# Reshaping a minibinder for a putative M15 peptidase

The target, a putative peptidase M15 from Termititenax: MGSLSEHFDNAMFACKCGKCRQELKVSLTLVGILEDVVAKFNQPLIIRRGFVCDQIELEEPGPKRNYHGIGKAVDFAPQDAQLLPEIFRYLETFPEISGLGYDPDSGYIHVDLREKEPVKWIYQRNLEKELTAELRAHYGLGADVAADRCRKSVSLEMPLEVKLEG

The starting binder, 76 residues long: QKFFIRIIFRIYRIAERFIPKKDEKNFEDKFRDFYLFYRRKKENNTDEEKDKELFKYFIKLMQELFKKYGVTLKIN

Co-folded model of the target and the binder:
């Protein structure tokens, strides 16, 4: 049992600069997404990048608006890199994910909760590119999927949440 | 046991889908406060029956919180 969730500790999302002492809290939506991936694929995940503090980005021209700086982005890799396409396709069904990036060369997926229209992209040799139908076919990512997001009251049927196993 | 934490995060993730963008930060902040309280109590708990009662109490707290944000959580 991790200190934050079943499989994750807060420290796994901490800035890697080694200097900032203040913990920015990672989005619990991201933690929940990652827990669902672990459960779906029975696969440990390695957090490649979580929170990135302002000290790293203060020297950039103009203000940086990256979702890692506000705890709303995570880069992660499965232990088994062969699962990356299936994990990416699974994440495409999550309506709360607004930024979804795929880096087949480096072997990771980026997830963020941006407050803008959903966007998906791919990196090839560290260059961000639009995720076209041709690139999807090349990397085995299947057809594009639009996740459904509804804003009405709904009953959650939760047999798992109300059935206590002991 | 361990699956209660997984259930809690699933409930939160689904509920968050219904929260207007303008309210998302406040909703998460309040949920996090309740969740951290739950975790502290759970970590001091030595009894499975008390663990079940704590989980039920937390679910009731979530029902009240979600109602304030227009989300109905029903437990079957």
């Amino acid at each position: 049992m991790g200190s934050l969730s079943e499989h994750f500790d807060n420290a796994m999302f901490a800035c890697k600069c080694g200097k900032c002492r203040q913990e920015l809290k990672v989005s619990l939506t991201l933690v929940g997404i990652l827990e669902d991936v672990v459960a779906k694929f029975n696969q440990p995940l390695i957090i490649r990048r979580g929170f990135v503090c302002d000290q790293i980005e203060l020297e950039e021209p103009g203000p940086k608006r990256n979702y890692h700086g506000i705890g709303k982005a995570v880069d992660f890799a499965p232990q088994d890199a062969q699962l990356l396409p299936e994990i990416f396709r699974y994440l495409e069904t999550f309506p709360e994910i607004s930024g979804l990036g795929y880096d087949p060369d480096s072997g990771y997926i980026h997830v963020d909760l941006r407050e803008k229209e959903p966007v998906k992209w791919i990196y090839q040799r560290n260059l961000e590119k639009e995720l076209t139908a041709e690139l999807r076919a090349h990397y085995g990512l299947g057809a594009d999927v639009a996740a459904d997001r509804c804003r009405k009251s709904v009953s959650l049927e939760m047999p798992l949440e109300v059935k206590l196993e002991g | 046991q361990k699956f209660f934490i997984r259930i809690i995060f699933r409930i939160y993730r689904i509920a968050e889908r219904f929260i207007p963008k303008k309210d998302e930060k406040n909703f998460e902040d309040k949920f996090r406060d309740f969740y951290l309280f739950y975790r502290r109590k759970k970590e001091n708990n030595t009894d499975e029956e008390k663990d079940k009662e704590l989980f039920k109490y937390f679910i009731k707290l979530m029902q009240e919180l979600f109602k304030k944000y227009g989300v109905t959580l029903k437990i079957n």

The target site combines a helical stretch around L28 to D36, the N-terminal residues, a loop holding E96 and the C-terminal tail. The binder has three helices and meets this surface mainly with the first two.

All structures and outcomes here are computed, and none has been tested by experiment. Each round makes replacements in the working design, the best so far, and they are kept only if the round improves on it.

## Round 1: R17->M and E64->P

Might R17->M with E64->P make this a weaker binder?

Result: Yes, much weaker, by prediction. On binder helix 1, methionine still touches target P95 and E96 but cannot keep arginine's salt bridge to E96. Position 64 has no steady target contact, though proline could disrupt helix 3. Either replacement may be behind the accompanying shift in pose.

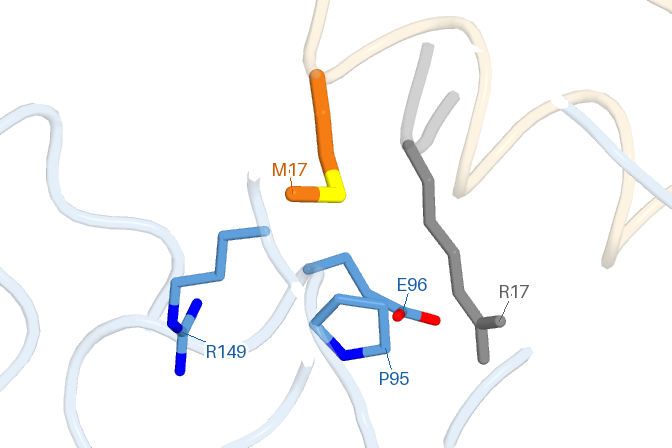
R17->M beside target P95, E96 and R149, with the old side chain gray, the new one orange and target residues blue. Throughout, dashed lines are the polar contacts of just the one model drawn; some don't hold up in repeat predictions, and the text doesn't count them.

## Round 2: I11->L and K21->L

True or false: I11->L with K21->L costs the binder some binding.

Result: True, binding is predicted to drop. I11 on binder helix 1 rests against target M158, while leucine makes no lasting contact, perhaps because it branches differently. Position 21 on helix 2 stays off the target. The binder shifts, and its R17 loses the salt bridge to target E96.

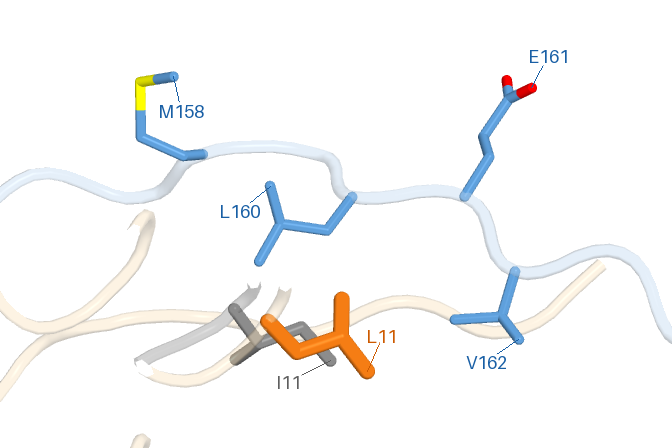
I11->L with target M158, L160, E161 and V162.

## Round 3: K21->Q, K42->L and E49->K

Are K21->Q, K42->L and E49->K together deleterious to binding?

Result: Yes, deleterious in the model. These positions on binder helices 2 and 3 have no steady target contact before or after, so their contacts do not explain the loss. The pose moves, breaking binder R17's salt bridge to target E96 and binder R32's hydrogen bond to the backbone of target V26.

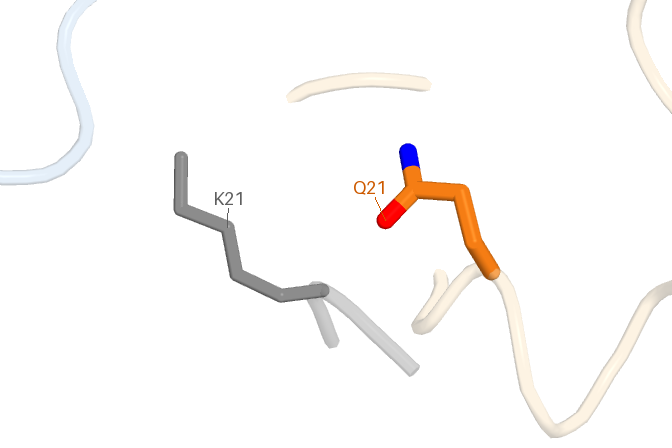
K21->Q, with the old binder laid onto the new pose and no target residue near enough to draw.

## Round 4: R10->S and R13->S

Do R10->S and R13->S strengthen the binder's hold on the target?

Result: No, predicted binding gets far weaker, and the binder cannot be placed reliably. Both helix 1 arginines form salt bridges with target D36. R13 also pairs with target E96 and lies against G32, I33 and F94. Serine has neither the charge nor the reach, which probably leaves this acidic patch without a partner.

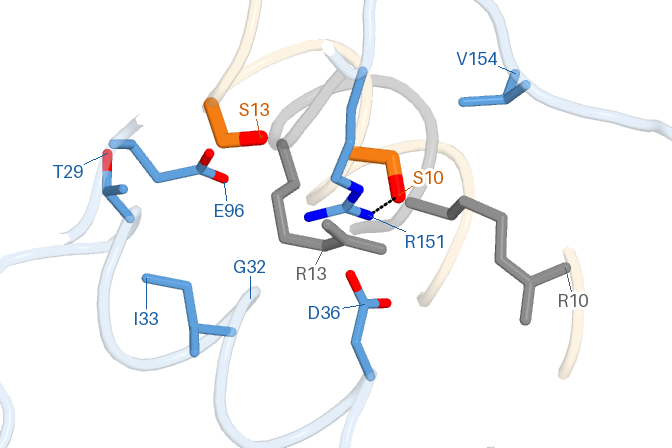
R13->S and R10->S near target T29, G32, I33, D36 and E96.

## Round 5: F4->Y, I14->W and E28->F

Would F4->Y, I14->W and E28->F leave the binder weaker?

Result: Yes, far weaker in the prediction, with no dependable pose. On binder helix 1, F4 has no steady contact and I14 touches target L156, where tryptophan may be too bulky. On helix 2, phenylalanine cannot reproduce E28's hydrogen bond to the backbone of target L28. The three effects cannot be separated.

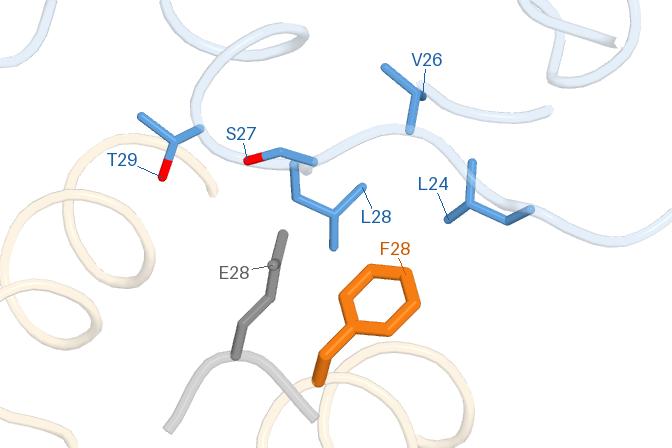
E28->F beside target L24, V26, S27, L28 and T29.

## Round 6: Y12->F and R39->I

True or false: Y12->F with R39->I sacrifices binding.

Result: True, some computed binding is lost. Without its hydroxyl, position 12 on binder helix 1 keeps target L28 but loses T29. On helix 2, R39 hydrogen-bonds to the backbone of target G2, S3 and L4, whereas isoleucine makes a nonpolar contact with M1. Either change could be responsible.

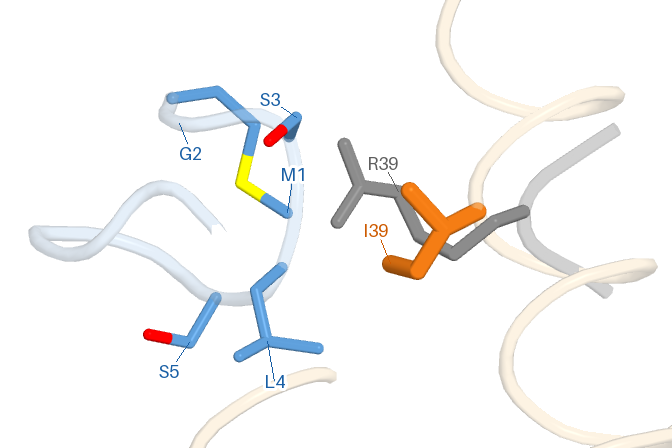
R39->I with target residues M1 through S5.

## Round 7: E24->T and E28->L

Is the pair E24->T and E28->L deleterious?

Result: Yes, it is predicted to harm binding. Both sit on binder helix 2, where position 24 makes no steady contact either way. Leucine gives up E28's hydrogen bond to the backbone of target L28 and finds no substitute. The binder shifts, and its R32 loses the bond to target V26.

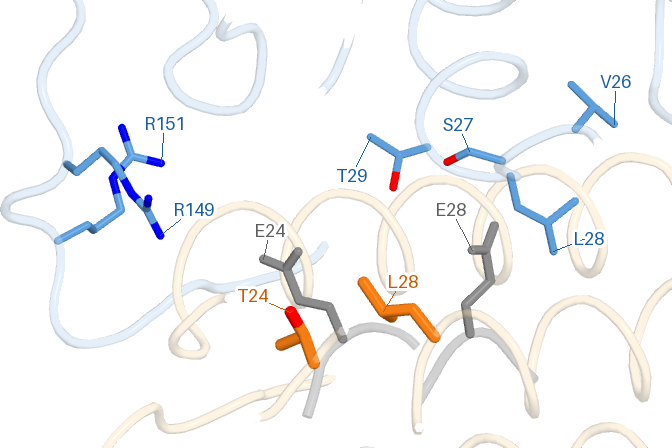
E28->L and E24->T near target V26 through T29, R149 and R151.

## Round 8: R10->I and K52->L

Do R10->I and K52->L tighten the binder's grip?

Result: No, modelled binding gets weaker. Position 10 on binder helix 1 trades its salt bridge to target D36 for nonpolar contact with L156. On helix 3, leucine loses K52's contact with target L164. The new contact seems too little to repay these losses.

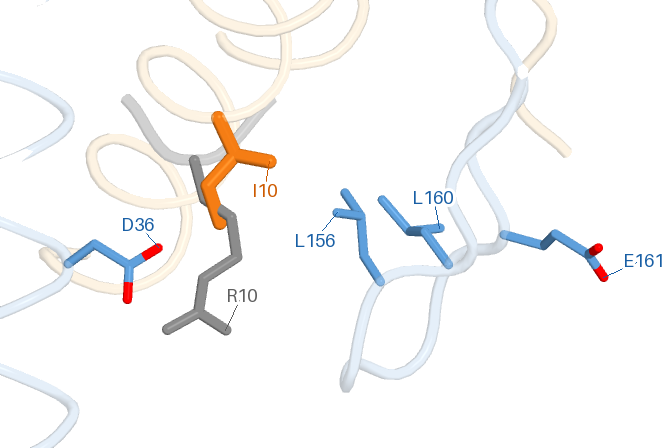
R10->I with target D36, L156, L160 and E161.

## Round 9: F34->I, R39->V and I59->Q

Might F34->I, R39->V and I59->Q weaken the binder?

Result: Not weaker; it is predicted to be stronger, and all three replacements enter the working design. Valine on binder helix 2 exchanges R39's backbone hydrogen bonds for contact with target M1. Positions 34 and 59, on helices 2 and 3, stay off the target but may alter how the helices fit together.

The pose shifts: binder R6 leaves target E6 and touches A39, while binder R13 and E16 reach target T29. Isoleucine made the same trade at position 39 in round 6, which fared worse, so touching M1 does not by itself explain the gain.

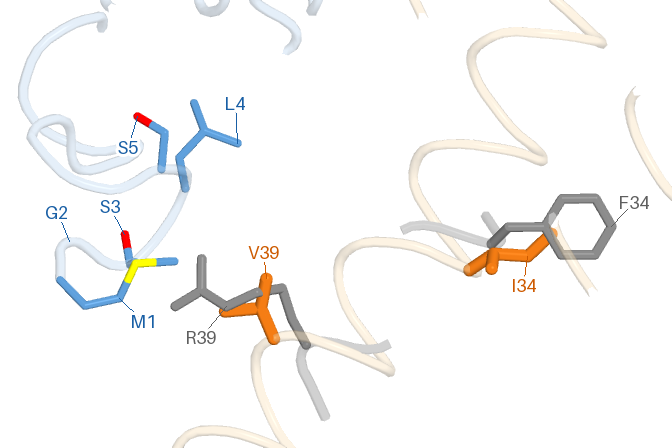
R39->V and F34->I with target residues M1 through S5.

## Round 10: A15->E and I75->K

True or false: A15->E with I75->K reduces binding.

Result: True, predicted binding falls sharply and no trustworthy pose emerges. A15 on binder helix 1 grazes target V162, and I75 in the binder's terminal loop rests on target L160. Putting charges against these nonpolar side chains is a plausible cause.

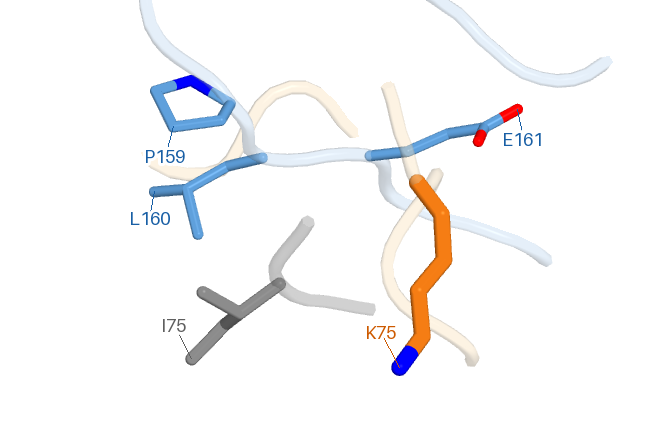
I75->K, laid onto the earlier design's pose, beside target P159, L160 and E161.

## Round 11: R13->Q and F18->L

Are R13->Q and F18->L deleterious to binding?

Result: Yes, severely so in the model. Both lie on binder helix 1. Neutral glutamine loses R13's salt bridges to target D36 and E96 and only brushes T29 and E96. Leucine keeps F18's contact with target L164 but swaps R151 and K152 for E165 and G166. The missing charge is a likely contributor, as in round 4.

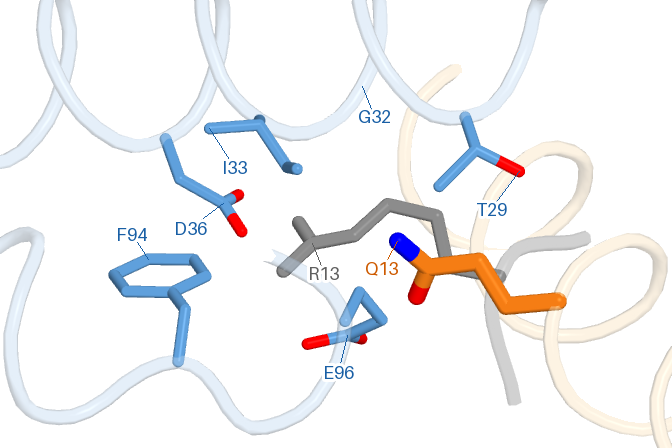
R13->Q with target T29, G32, I33, D36, F94 and E96.

## Round 12: E16->Y and F18->E

Do E16->Y and F18->E strengthen binding?

Result: No, it is expected to be much weaker. On binder helix 1, tyrosine loses E16's hydrogen bond to target T29 and only skims T29 and K72. Glutamate at 18 keeps target L164 but loses R151 and K152 despite their opposite charge, suggesting that the ring offered a better surface for their long side chains.

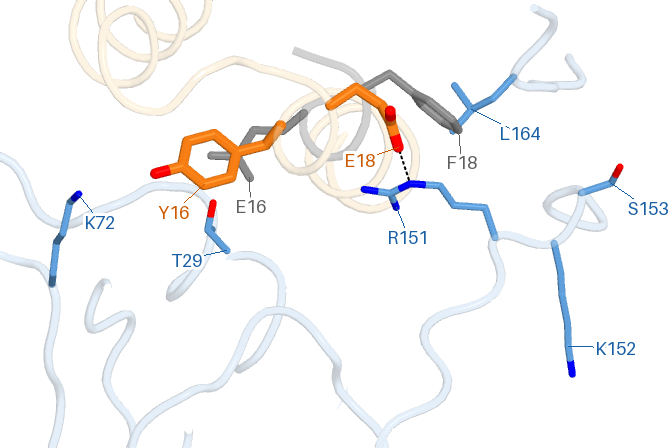
F18->E and E16->Y near target T29, K72, R151, K152 and L164.

## Round 13: Y35->F and N76->W

Would Y35->F with N76->W make a weaker binder?

Result: Yes, far weaker by prediction, with the binder's placement left uncertain. Y35 on binder helix 2 hydrogen-bonds to the backbone of target L4, using a hydroxyl that phenylalanine lacks. The binder's terminal N76 lies against target P159 and bonds to it backbone to backbone, an arrangement that bulky tryptophan might disturb.

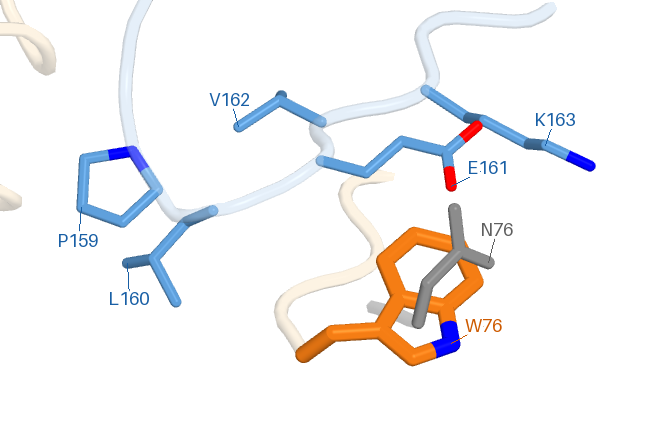
N76->W beside target residues P159 through K163.

## Round 14: F9->L and N26->L

True or false: F9->L with N26->L costs binding.

Result: False; the binder is predicted to gain binding, and both replacements are kept. Leucine at 9 on binder helix 1 retains target L28, V31 and G32 while releasing S5, which binder I5 picks up. Binder R13 gains a hydrogen bond to the backbone of target G32, and binder E28 leaves target L28 for a salt bridge with K72.

The smaller side chain may let the helix seat better. However, position 26 on helix 2, though off the target, could also contribute.

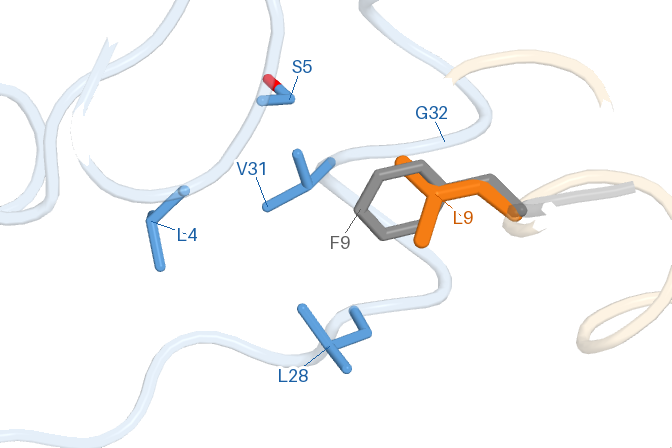
F9->L with target L4, S5, L28, V31 and G32.

## Round 15: E28->D and K74->L

Is E28->D together with K74->L deleterious?

Result: Yes, the predicted loss is large. Aspartate on binder helix 2, perhaps too short, loses the salt bridge to target K72. Leucine in the terminal loop preserves the backbone bond to target E161 and adds contact with E161 and K163, but drops a positive charge near this acidic tail. Binder R13 also loses its hold on target G32.

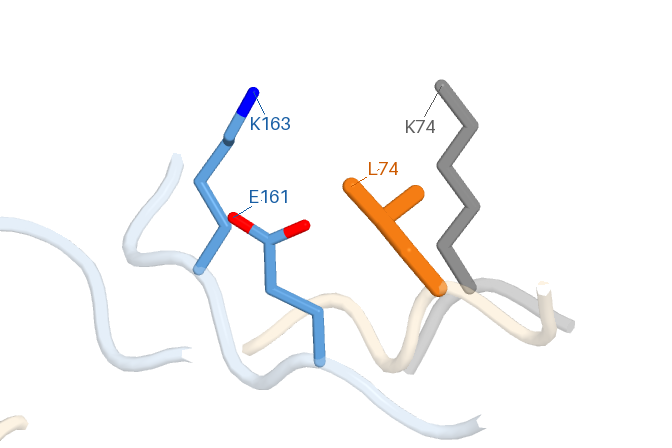
K74->L beside target E161 and K163.

## Round 16: R13->L, D29->N and F31->L

Do R13->L, D29->N and F31->L improve the hold on the target?

Result: No, computed binding is far weaker, and no credible pose is found. Leucine on binder helix 1 can supply neither R13's salt bridges to target D36 and E96 nor its hydrogen bond to G32. On helix 2, D29 has no steady contact, while F31 leans on target L28. Losing the arginine is the likeliest cause, though it is not isolated.

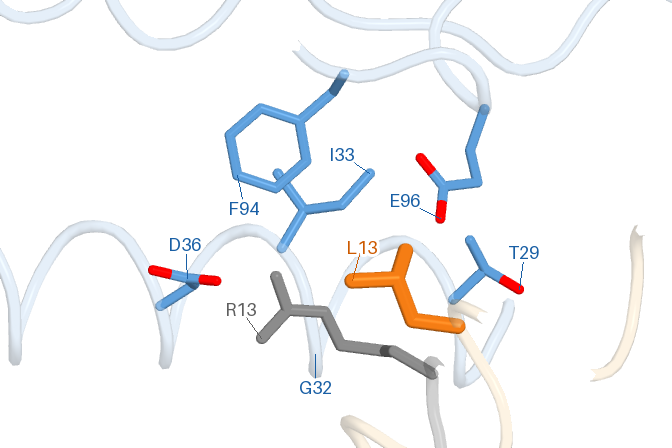
R13->L with target T29, G32, I33, D36, F94 and E96.

## Round 17: E16->L and E43->K

Might E16->L and E43->K leave the binder weaker?

Result: Not weaker; stronger, in fact, by prediction, and both are carried forward. Leucine on binder helix 1 gives up the hydrogen bond to target T29 and only grazes it. Lysine on helix 2 reaches target M1, where glutamate made no steady contact.

Both replacements remove negative charge, which may suit a site with several acidic residues. Binder E28's salt bridge to target K72 and binder F18's contact with target R151 disappear, so neither seems essential.

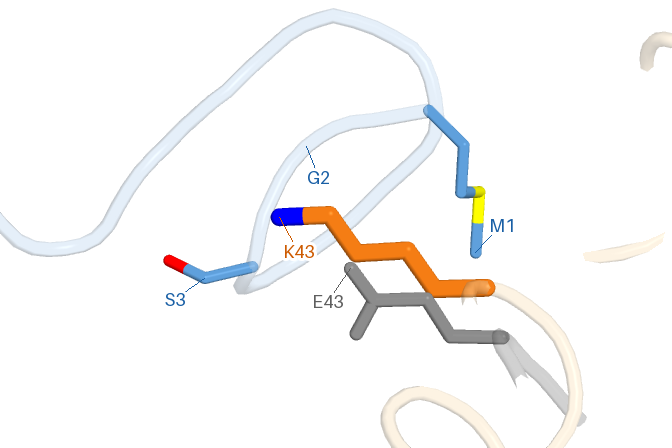
E43->K beside target M1, G2 and S3.

## The best design

The design from round 17 is the best overall: QKFFIRIILRIYRIALRFIPKKDEKLFEDKFRDIYLFYVRKKKNNTDEEKDKELFKYFQKLMQELFKKYGVTLKIN

It carries F9->L, E16->L, N26->L, F34->I, R39->V, E43->K and I59->Q. It is predicted to bind far better than the starting design, and its modelled interface is confident.

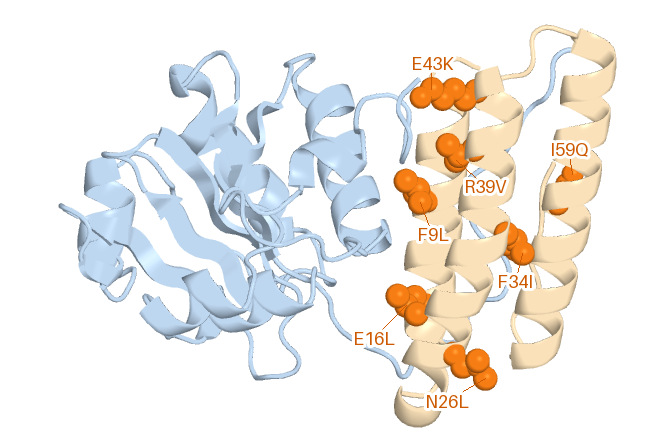
The whole final complex, with the target pale blue, the binder pale orange and side chains that differ from the start as orange spheres.

## What this target wants from a binder

The predictions favor long, positive side chains on binder helix 1 facing the target's acidic patch. In the best design, binder R13 pairs with target D36 and E96 and bonds to the backbone of G32, while binder R6 and R10 also engage D36. Farther out, binder K21 pairs with target E115 and binder K74 with target E157.

Nonpolar contacts surround these charges. Binder L9 meets target V31 and G32, and binder Y12, F31 and Y35 gather around target L28. Binder F4, I11, I14 and I75 cover the tail's M158, L160, V162 and L164, while binder I5, V39 and K43 touch target M1. Binder R32 and Y35 add hydrogen bonds to the backbone of target V26 and L4.

The predictions argue against removing arginine at binder positions 10 or 13, placing charges against the tail's nonpolar residues, stripping the hydroxyls from Y12 or Y35, and putting tryptophan at 14 or 76. Every round combines replacements, so these preferences are inferences, best supported at position 13, where serine, glutamine and leucine all accompany large predicted losses.